Side-chain swaps in a nanobody designed against cytochrome B5

The target is cytochrome B5 from Corynebacterium, and the sequence used may be a single domain of the protein. The site combines a loop and an adjoining helix near the start of the chain with loop and strand residues further along. The binder is a 125-residue nanobody, numbered sequentially rather than by an antibody scheme. All structures and outcomes here are computed predictions, and none has been checked by experiment.

Target sequence: MPPNPNVGDATKLERTFTQEELSIIEDRTFTMEEVAEHNGADGKDAYVVVNDVVYDVSNIPSWVRGMHHGVKAGTDATDQFVNSTHDSKTLEKLTVVGGVEP

Starting nanobody: EVQLVESGGGLVQPGGSLRLSCAASGFTSNRYTTAWFRQAPGKEREGVSGIRSSSGSTYYADSVKGRFTISSDNAKNTVYLQMNSLRPEDTAVYYCARTRSPAIPTLDESQYLYWGKGTLVTVSS

This is the structural model for those sequences.
Amino acid sequence: MPPNPNVGDATKLERTFTQEELSIIEDRTFTMEEVAEHNGADGKDAYVVVNDVVYDVSNIPSWVRGMHHGVKAGTDATDQFVNSTHDSKTLEKLTVVGGVEP
Amino acid sequence: EVQLVESGGGLVQPGGSLRLSCAASGFTSNRYTTAWFRQAPGKEREGVSGIRSSSGSTYYADSVKGRFTISSDNAKNTVYLQMNSLRPEDTAVYYCARTRSPAIPTLDESQYLYWGKGTLVTVSS
Repeated sequence: MPPNPNVGDATKLERTFTQEELSIIEDRTFTMEEVAEHNGADGKDAYVVVNDVVYDVSNIPSWVRGMHHGVKAGTDATDQFVNSTHDSKTLEKLTVVGGVEP
Repeated sequence: EVQLVESGGGLVQPGGSLRLSCAASGFTSNRYTTAWFRQAPGKEREGVSGIRSSSGSTYYADSVKGRFTISSDNAKNTVYLQMNSLRPEDTAVYYCARTRSPAIPTLDESQYLYWGKGTLVTVSS
């Protein structure tokens, strides 16, 4: 099969944000401990991190049990995204809920 | 309370050098992208150079590659732009801009929330 050019391409981590999304990232920050609380279990919402941006994936059906293609909600999925066939437009469809704090 | 203050602009002959500084205050996180933009009279503002504070990754417009170097001193909360081999077309007001998200295209001005007031660089005989 021909190789998908998106696989392994870290440049796809870059994306544009709307002004509303930029404000959300500035105004709300999460520690990774806080992100882990949103793991999709027991009725909890489901968050993932890609390139230090926190996304709510609760309403995406493939995340119903807190899992998507071997990626758990409540974790940093940056490497999995880079190694996927998805491009930055996939991220643009997700709901931004904040940024990551050290 | 959040502030970016540029300094180091001035008049310089072609072939000369200047170092611009962007001092930041009031920011509560160390995860920023900082960039320099410039605007010559009658022209659109354009991206010059950017740096991600977390990784140290740097970006340059093609017109300045090899001549300009961006760096940061996190202890001083300051980003520098070293400008060498200056040309008359580098004449512009230089602005420092910053935003939290490291995931942005670094030279896209629409992606920056915080802006300084600018410092003038004039390159002329």

The starting design engages the target mainly through its third binding loop, CDR3. Nanobody residues 103 to 105 and Q111 lie along the target's R15, T16 and F17, while nanobody R100, L113 and Y114 meet the helix bearing L22, I25 and E26. In CDR1, R31 forms a salt bridge with the target's D52. Every swap below is in the nanobody, and each variant is made from, and compared with, the best design so far.

The swap L113->V in CDR3 is predicted to weaken binding greatly. Leucine rests against the target's L22 and E26, whereas the valine variant cannot be placed reliably on the target. Valine is shorter and branches next to the backbone, so it may fail to reach the helix. The starting design is kept.

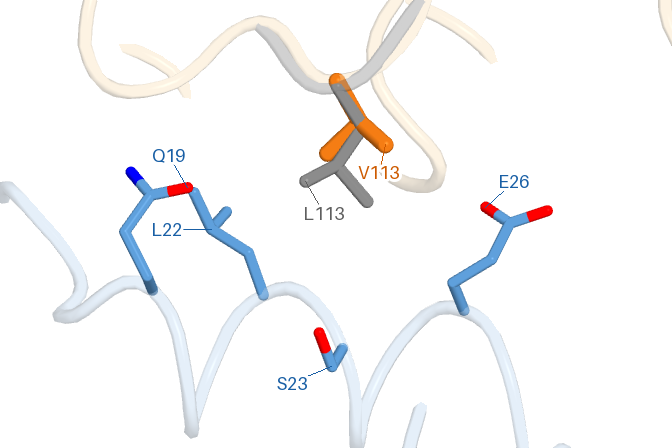
L113->V overlaid on the earlier pose near target L22 and E26, with the old side chain in gray, the new one in orange and target residues in blue. Dashes in these pictures mark polar contacts in a single prediction; some don't hold up in repeat predictions, and the text doesn't count them.

With Q111->K and L113->I together in CDR3, predicted binding is sharply reduced. Q111 normally lies against the target's T16 and F17 and hydrogen-bonds to the F17 backbone. The variant has no dependable bound position, so the effects of adding a charge at 111 and reshaping the side chain at 113 cannot be separated. Neither is retained.

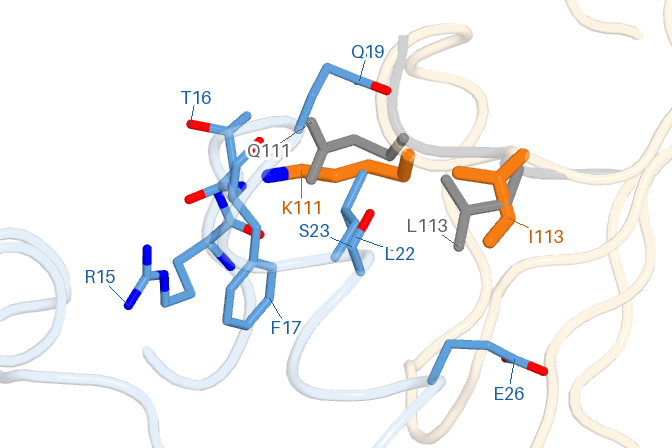
Q111->K and L113->I overlaid on the earlier pose, with target T16, F17, L22 and E26.

Q111->R alone also reduces predicted binding greatly, and is dropped. Again no clear binding arrangement emerges. Glutamine's neutral amide can both donate and accept hydrogen bonds, which suits an exposed backbone. Arginine is longer, charged and only a donor, and probably cannot reproduce that fit at the target's F17.

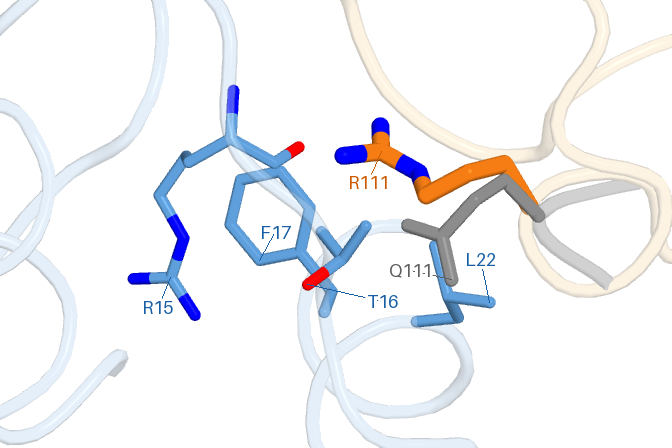
Q111->R overlaid on the earlier pose beside target R15, T16, F17 and L22.

Pairing A103->N with Q111->L in CDR3 is predicted to weaken binding severely. A103 sits against the target's F17 and N51 and makes a backbone-to-backbone hydrogen bond with R15. Asparagine adds polar bulk there, while leucine at 111 has no side-chain group for hydrogen bonding. Either could explain why the modelled complex becomes uncertain, and both are discarded.

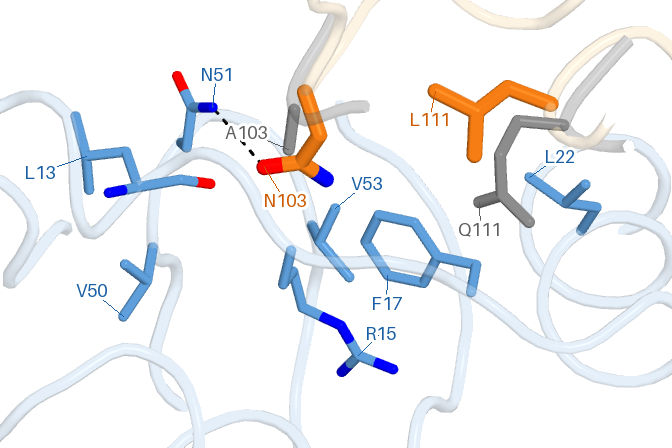
A103->N and Q111->L among target residues including R15, F17, L22 and N51.

For R52->K in CDR2 with A103->V, predicted binding is reduced. K52 gains a hydrogen bond to the target's N51, where arginine had no consistent partner. V103, however, only grazes F17 and loses alanine's bond to R15. Nanobody R100 also leaves target I25 and T29, and P105 leaves R15. The larger valine may displace CDR3, although the swaps are not separated. The starting design stays ahead.

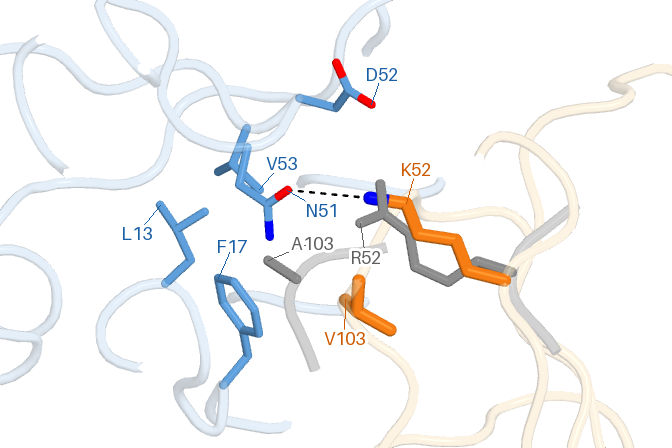
A103->V and R52->K with target L13, F17, N51, D52 and V53.

R100->H in CDR3 is predicted to weaken binding and is not kept. Arginine lies across the target's I25 and T29 and forms salt bridges with E26 and E101. Histidine merely rests against E26, and neighbouring S101 loses its contact with I25. A shorter, mostly neutral side chain appears to suit this acidic patch less well.

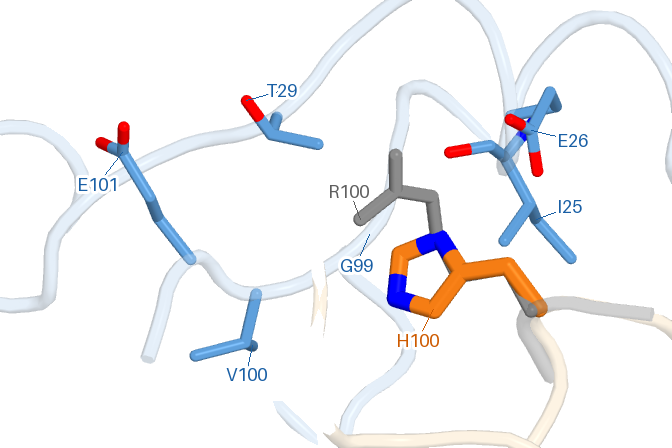
R100->H near target I25, E26, T29 and E101.

With P102->V in CDR3, predicted binding is improved. Valine touches the target's D52 just as proline did, while nanobody R100 and S101 lose packing against I25, so the contacts do not explain the gain. Removing proline's ring may let the loop settle more comfortably. This variant becomes the best design so far, and V102 is carried forward.

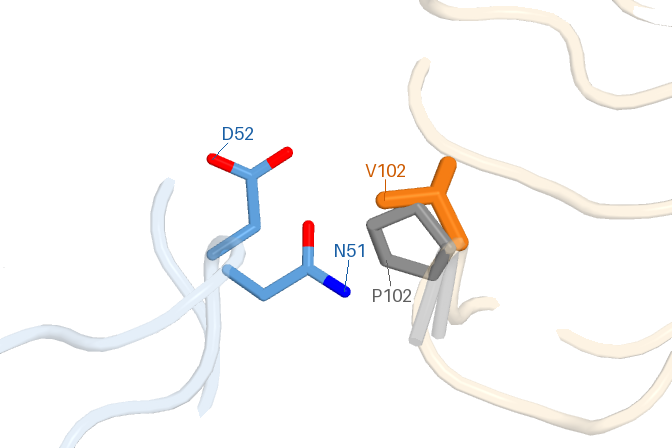
P102->V beside target N51 and D52.

Y114->M, at the end of CDR3, reduces predicted binding. Tyrosine both lies against the target's E26 and hydrogen-bonds to it, whereas methionine only brushes it. The missing hydroxyl and flat ring are the likely reason, since methionine has nothing to donate to a carboxylate. Tyrosine stays.

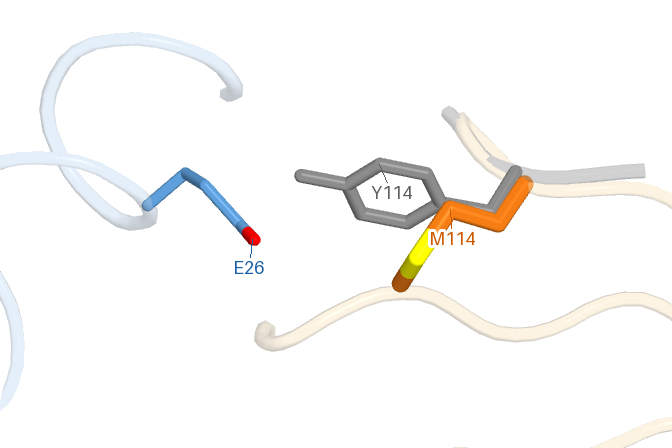
Y114->M next to target E26.

Q111->K, now on its own, is predicted to weaken binding greatly. In place of glutamine's contacts with the target's T16 and F17, there is no trustworthy model of the interface. Lysine and arginine have now each been costly in isolation, which suggests that a long, positive side chain cannot stand in for the amide. Glutamine is retained.

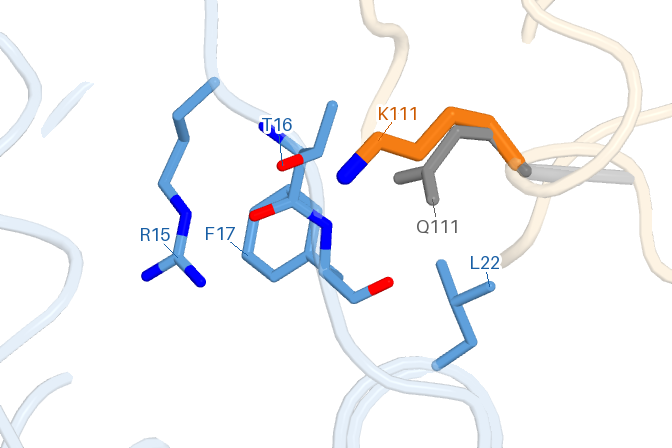
Q111->K overlaid on the earlier pose with target R15, T16, F17 and L22.

When R52->G is combined with D108->I in CDR3, predicted binding falls steeply. In the best design so far, R52 forms a salt bridge with the target's E14, which glycine cannot make. Position 108 only skims target T16, before and after. CDR3 gains contacts with V53 and E14, but A103 loses its backbone bond to R15, I104 leaves F17 and P105 leaves R15. The loop seems to shift, though either swap could be responsible, and both are dropped.

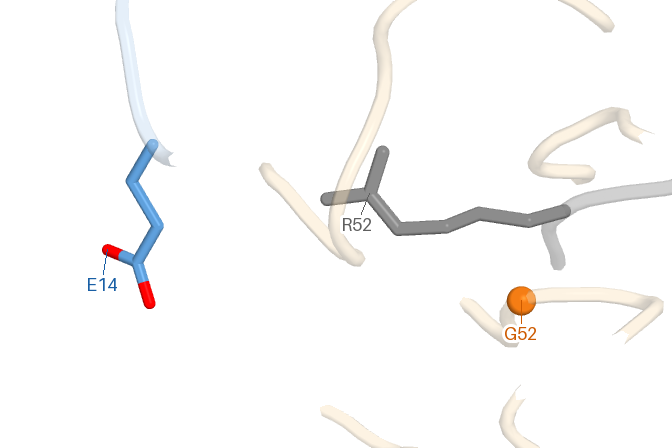
R52->G shown with target E14.

R52->K together with Q111->P likewise leaves predicted binding greatly reduced, and neither is kept. No convincing bound arrangement is found. Lysine preserves the charge that paired with the target's E14 but has less reach, while proline removes the amide beside F17 and constrains the backbone. Earlier results make position 111 the likelier cause, without establishing it.

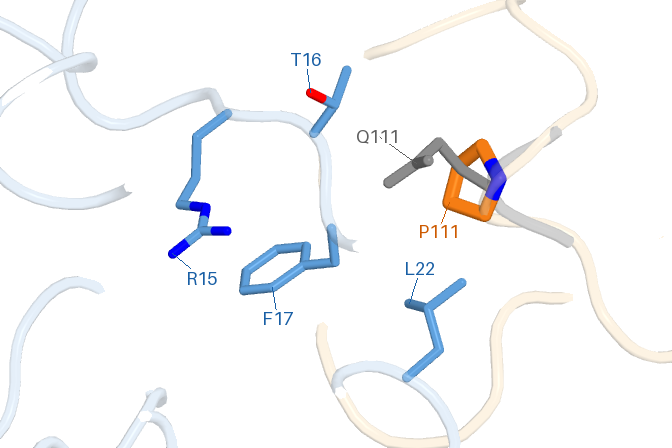
Q111->P overlaid on the earlier pose near target R15, T16, F17 and L22.

Y59->Q in CDR2 is predicted to weaken binding greatly. The tyrosine has no regular contact with the target, yet the variant can no longer be positioned with confidence. The contacts offer no explanation, and the best design so far is unchanged.

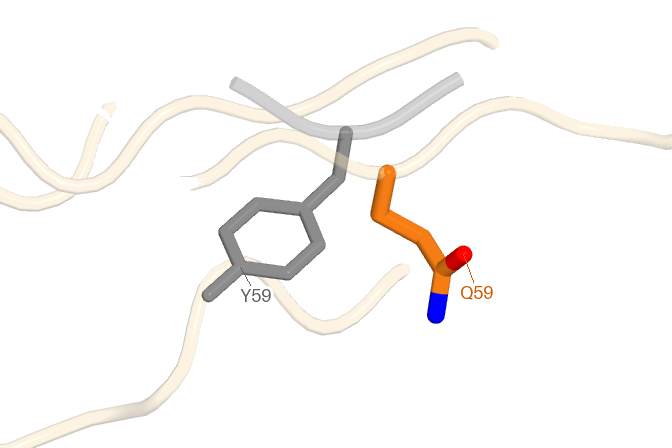
Y59->Q, with no target residue near enough to be drawn.

When Y59->Q is accompanied by P105->K in CDR3, predicted binding is improved. Q59 only just reaches the target's E14. P105 rested against R15 and T16, whereas K105 lies against E14 and R15 and adds a backbone-to-backbone hydrogen bond with R15. Unlike proline, lysine has a backbone NH to donate, and its charge may suit the acidic E14. Since Y59->Q alone was unfavorable, the gain probably comes from K105, although that swap is never tried without Q59. Both are carried forward in the new best design so far.

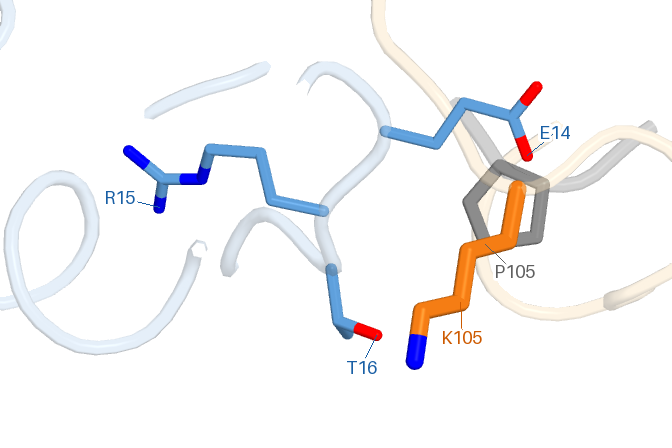
P105->K alongside target E14, R15 and T16.

S101->G with A103->P, both in CDR3, reduces predicted binding by a wide margin. Serine's faint contacts with target F17, I25 and V53 give way to a faint one between glycine and D52. P103 keeps alanine's contacts and adds L13 and E14. Elsewhere, R100 trades packing against E26 for a bond to the I25 backbone, V102 moves from D52 to V53, and R52 loses packing against E14. The changed backbone flexibility may reseat the loop unfavorably, but neither swap is isolated. Both are set aside.

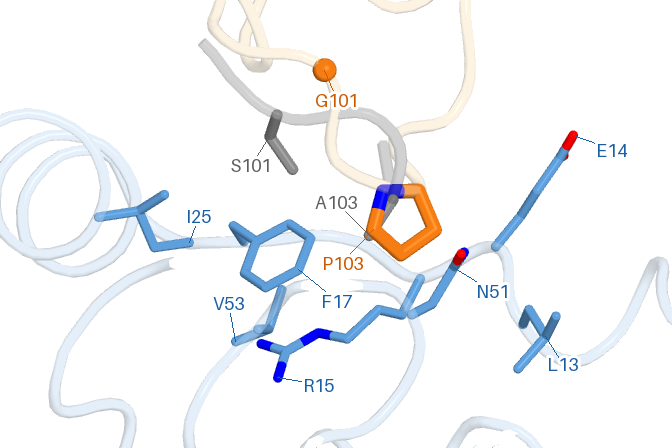
A103->P and S101->G with target L13, E14, R15, F17, I25, N51 and V53.

By itself, A103->I is predicted to weaken binding greatly. Isoleucine keeps the bond to target R15 and the contact with N51, and reaches L13 and E14, but loses F17. Nanobody R100 shifts from E26 toward target I25, G99 and V100, while V102 loses D52 and R52 loses packing against E14. As with the other replacements here, extra bulk probably disturbs how CDR3 sits, even when it creates new contacts. Alanine stays.

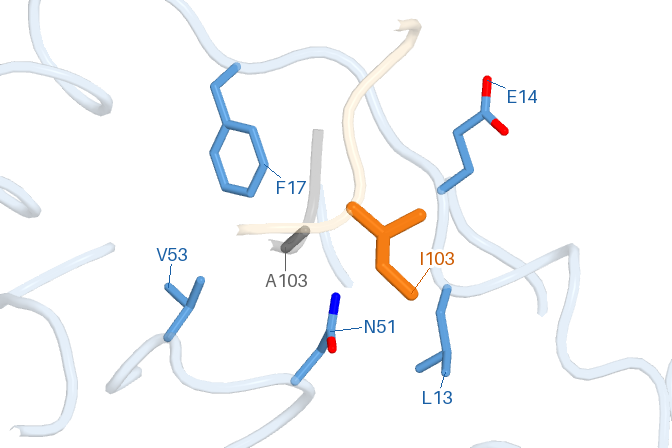
A103->I among target L13, E14, F17, N51 and V53.

With L113->F, predicted binding is reduced, and the swap is not adopted. Leucine lies against the target's L22, whereas phenylalanine contacts S23 and E26 instead, exchanging a hydrophobic partner for polar ones. Taken with the valine result, this suggests that shape matters here as well as hydrophobicity.

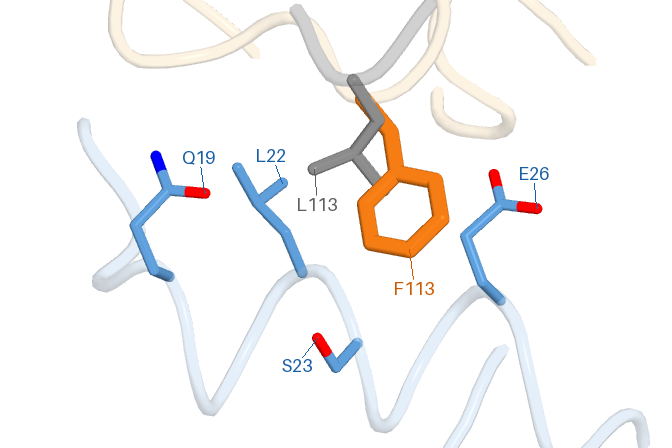
L113->F near target Q19, L22, S23 and E26.

The best design overall carries Y59->Q, P102->V and P105->K. Its predicted binding is greatly improved over the start, and its interface is modelled with confidence.

Final nanobody: EVQLVESGGGLVQPGGSLRLSCAASGFTSNRYTTAWFRQAPGKEREGVSGIRSSSGSTQYADSVKGRFTISSDNAKNTVYLQMNSLRPEDTAVYYCARTRSVAIKTLDESQYLYWGKGTLVTVSS

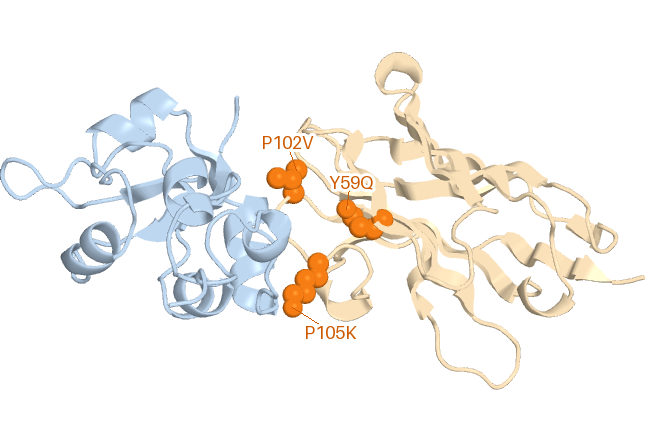
The whole final complex, with the target in pale blue, the nanobody in pale orange and side chains that differ from the start as orange spheres.

Against this target, the predictions favor a CDR3 that hydrogen-bonds to the exposed backbone of the loop running from E14 to F17. That calls for a small alanine at nanobody position 103, a lysine at 105 (seen only alongside Q59) and glutamine's neutral amide at 111. Valine is preferred to proline at 102, beside target N51 and D52. On the target's helix, the predictions favor leucine at 113 against L22, with a long arginine at 100 and a hydrogen-bonding tyrosine at 114 engaging E26. Nanobody I104 against F17, the S110 backbone bond to Q19, and salt bridges from R31 to D52 and R52 to E14 complete the core of the modelled interface, though none is tested in isolation. The predictions argue against added bulk at 103, any of the replacements tried at 111, a smaller or aromatic residue at 113, and giving up the polar groups that engage E26.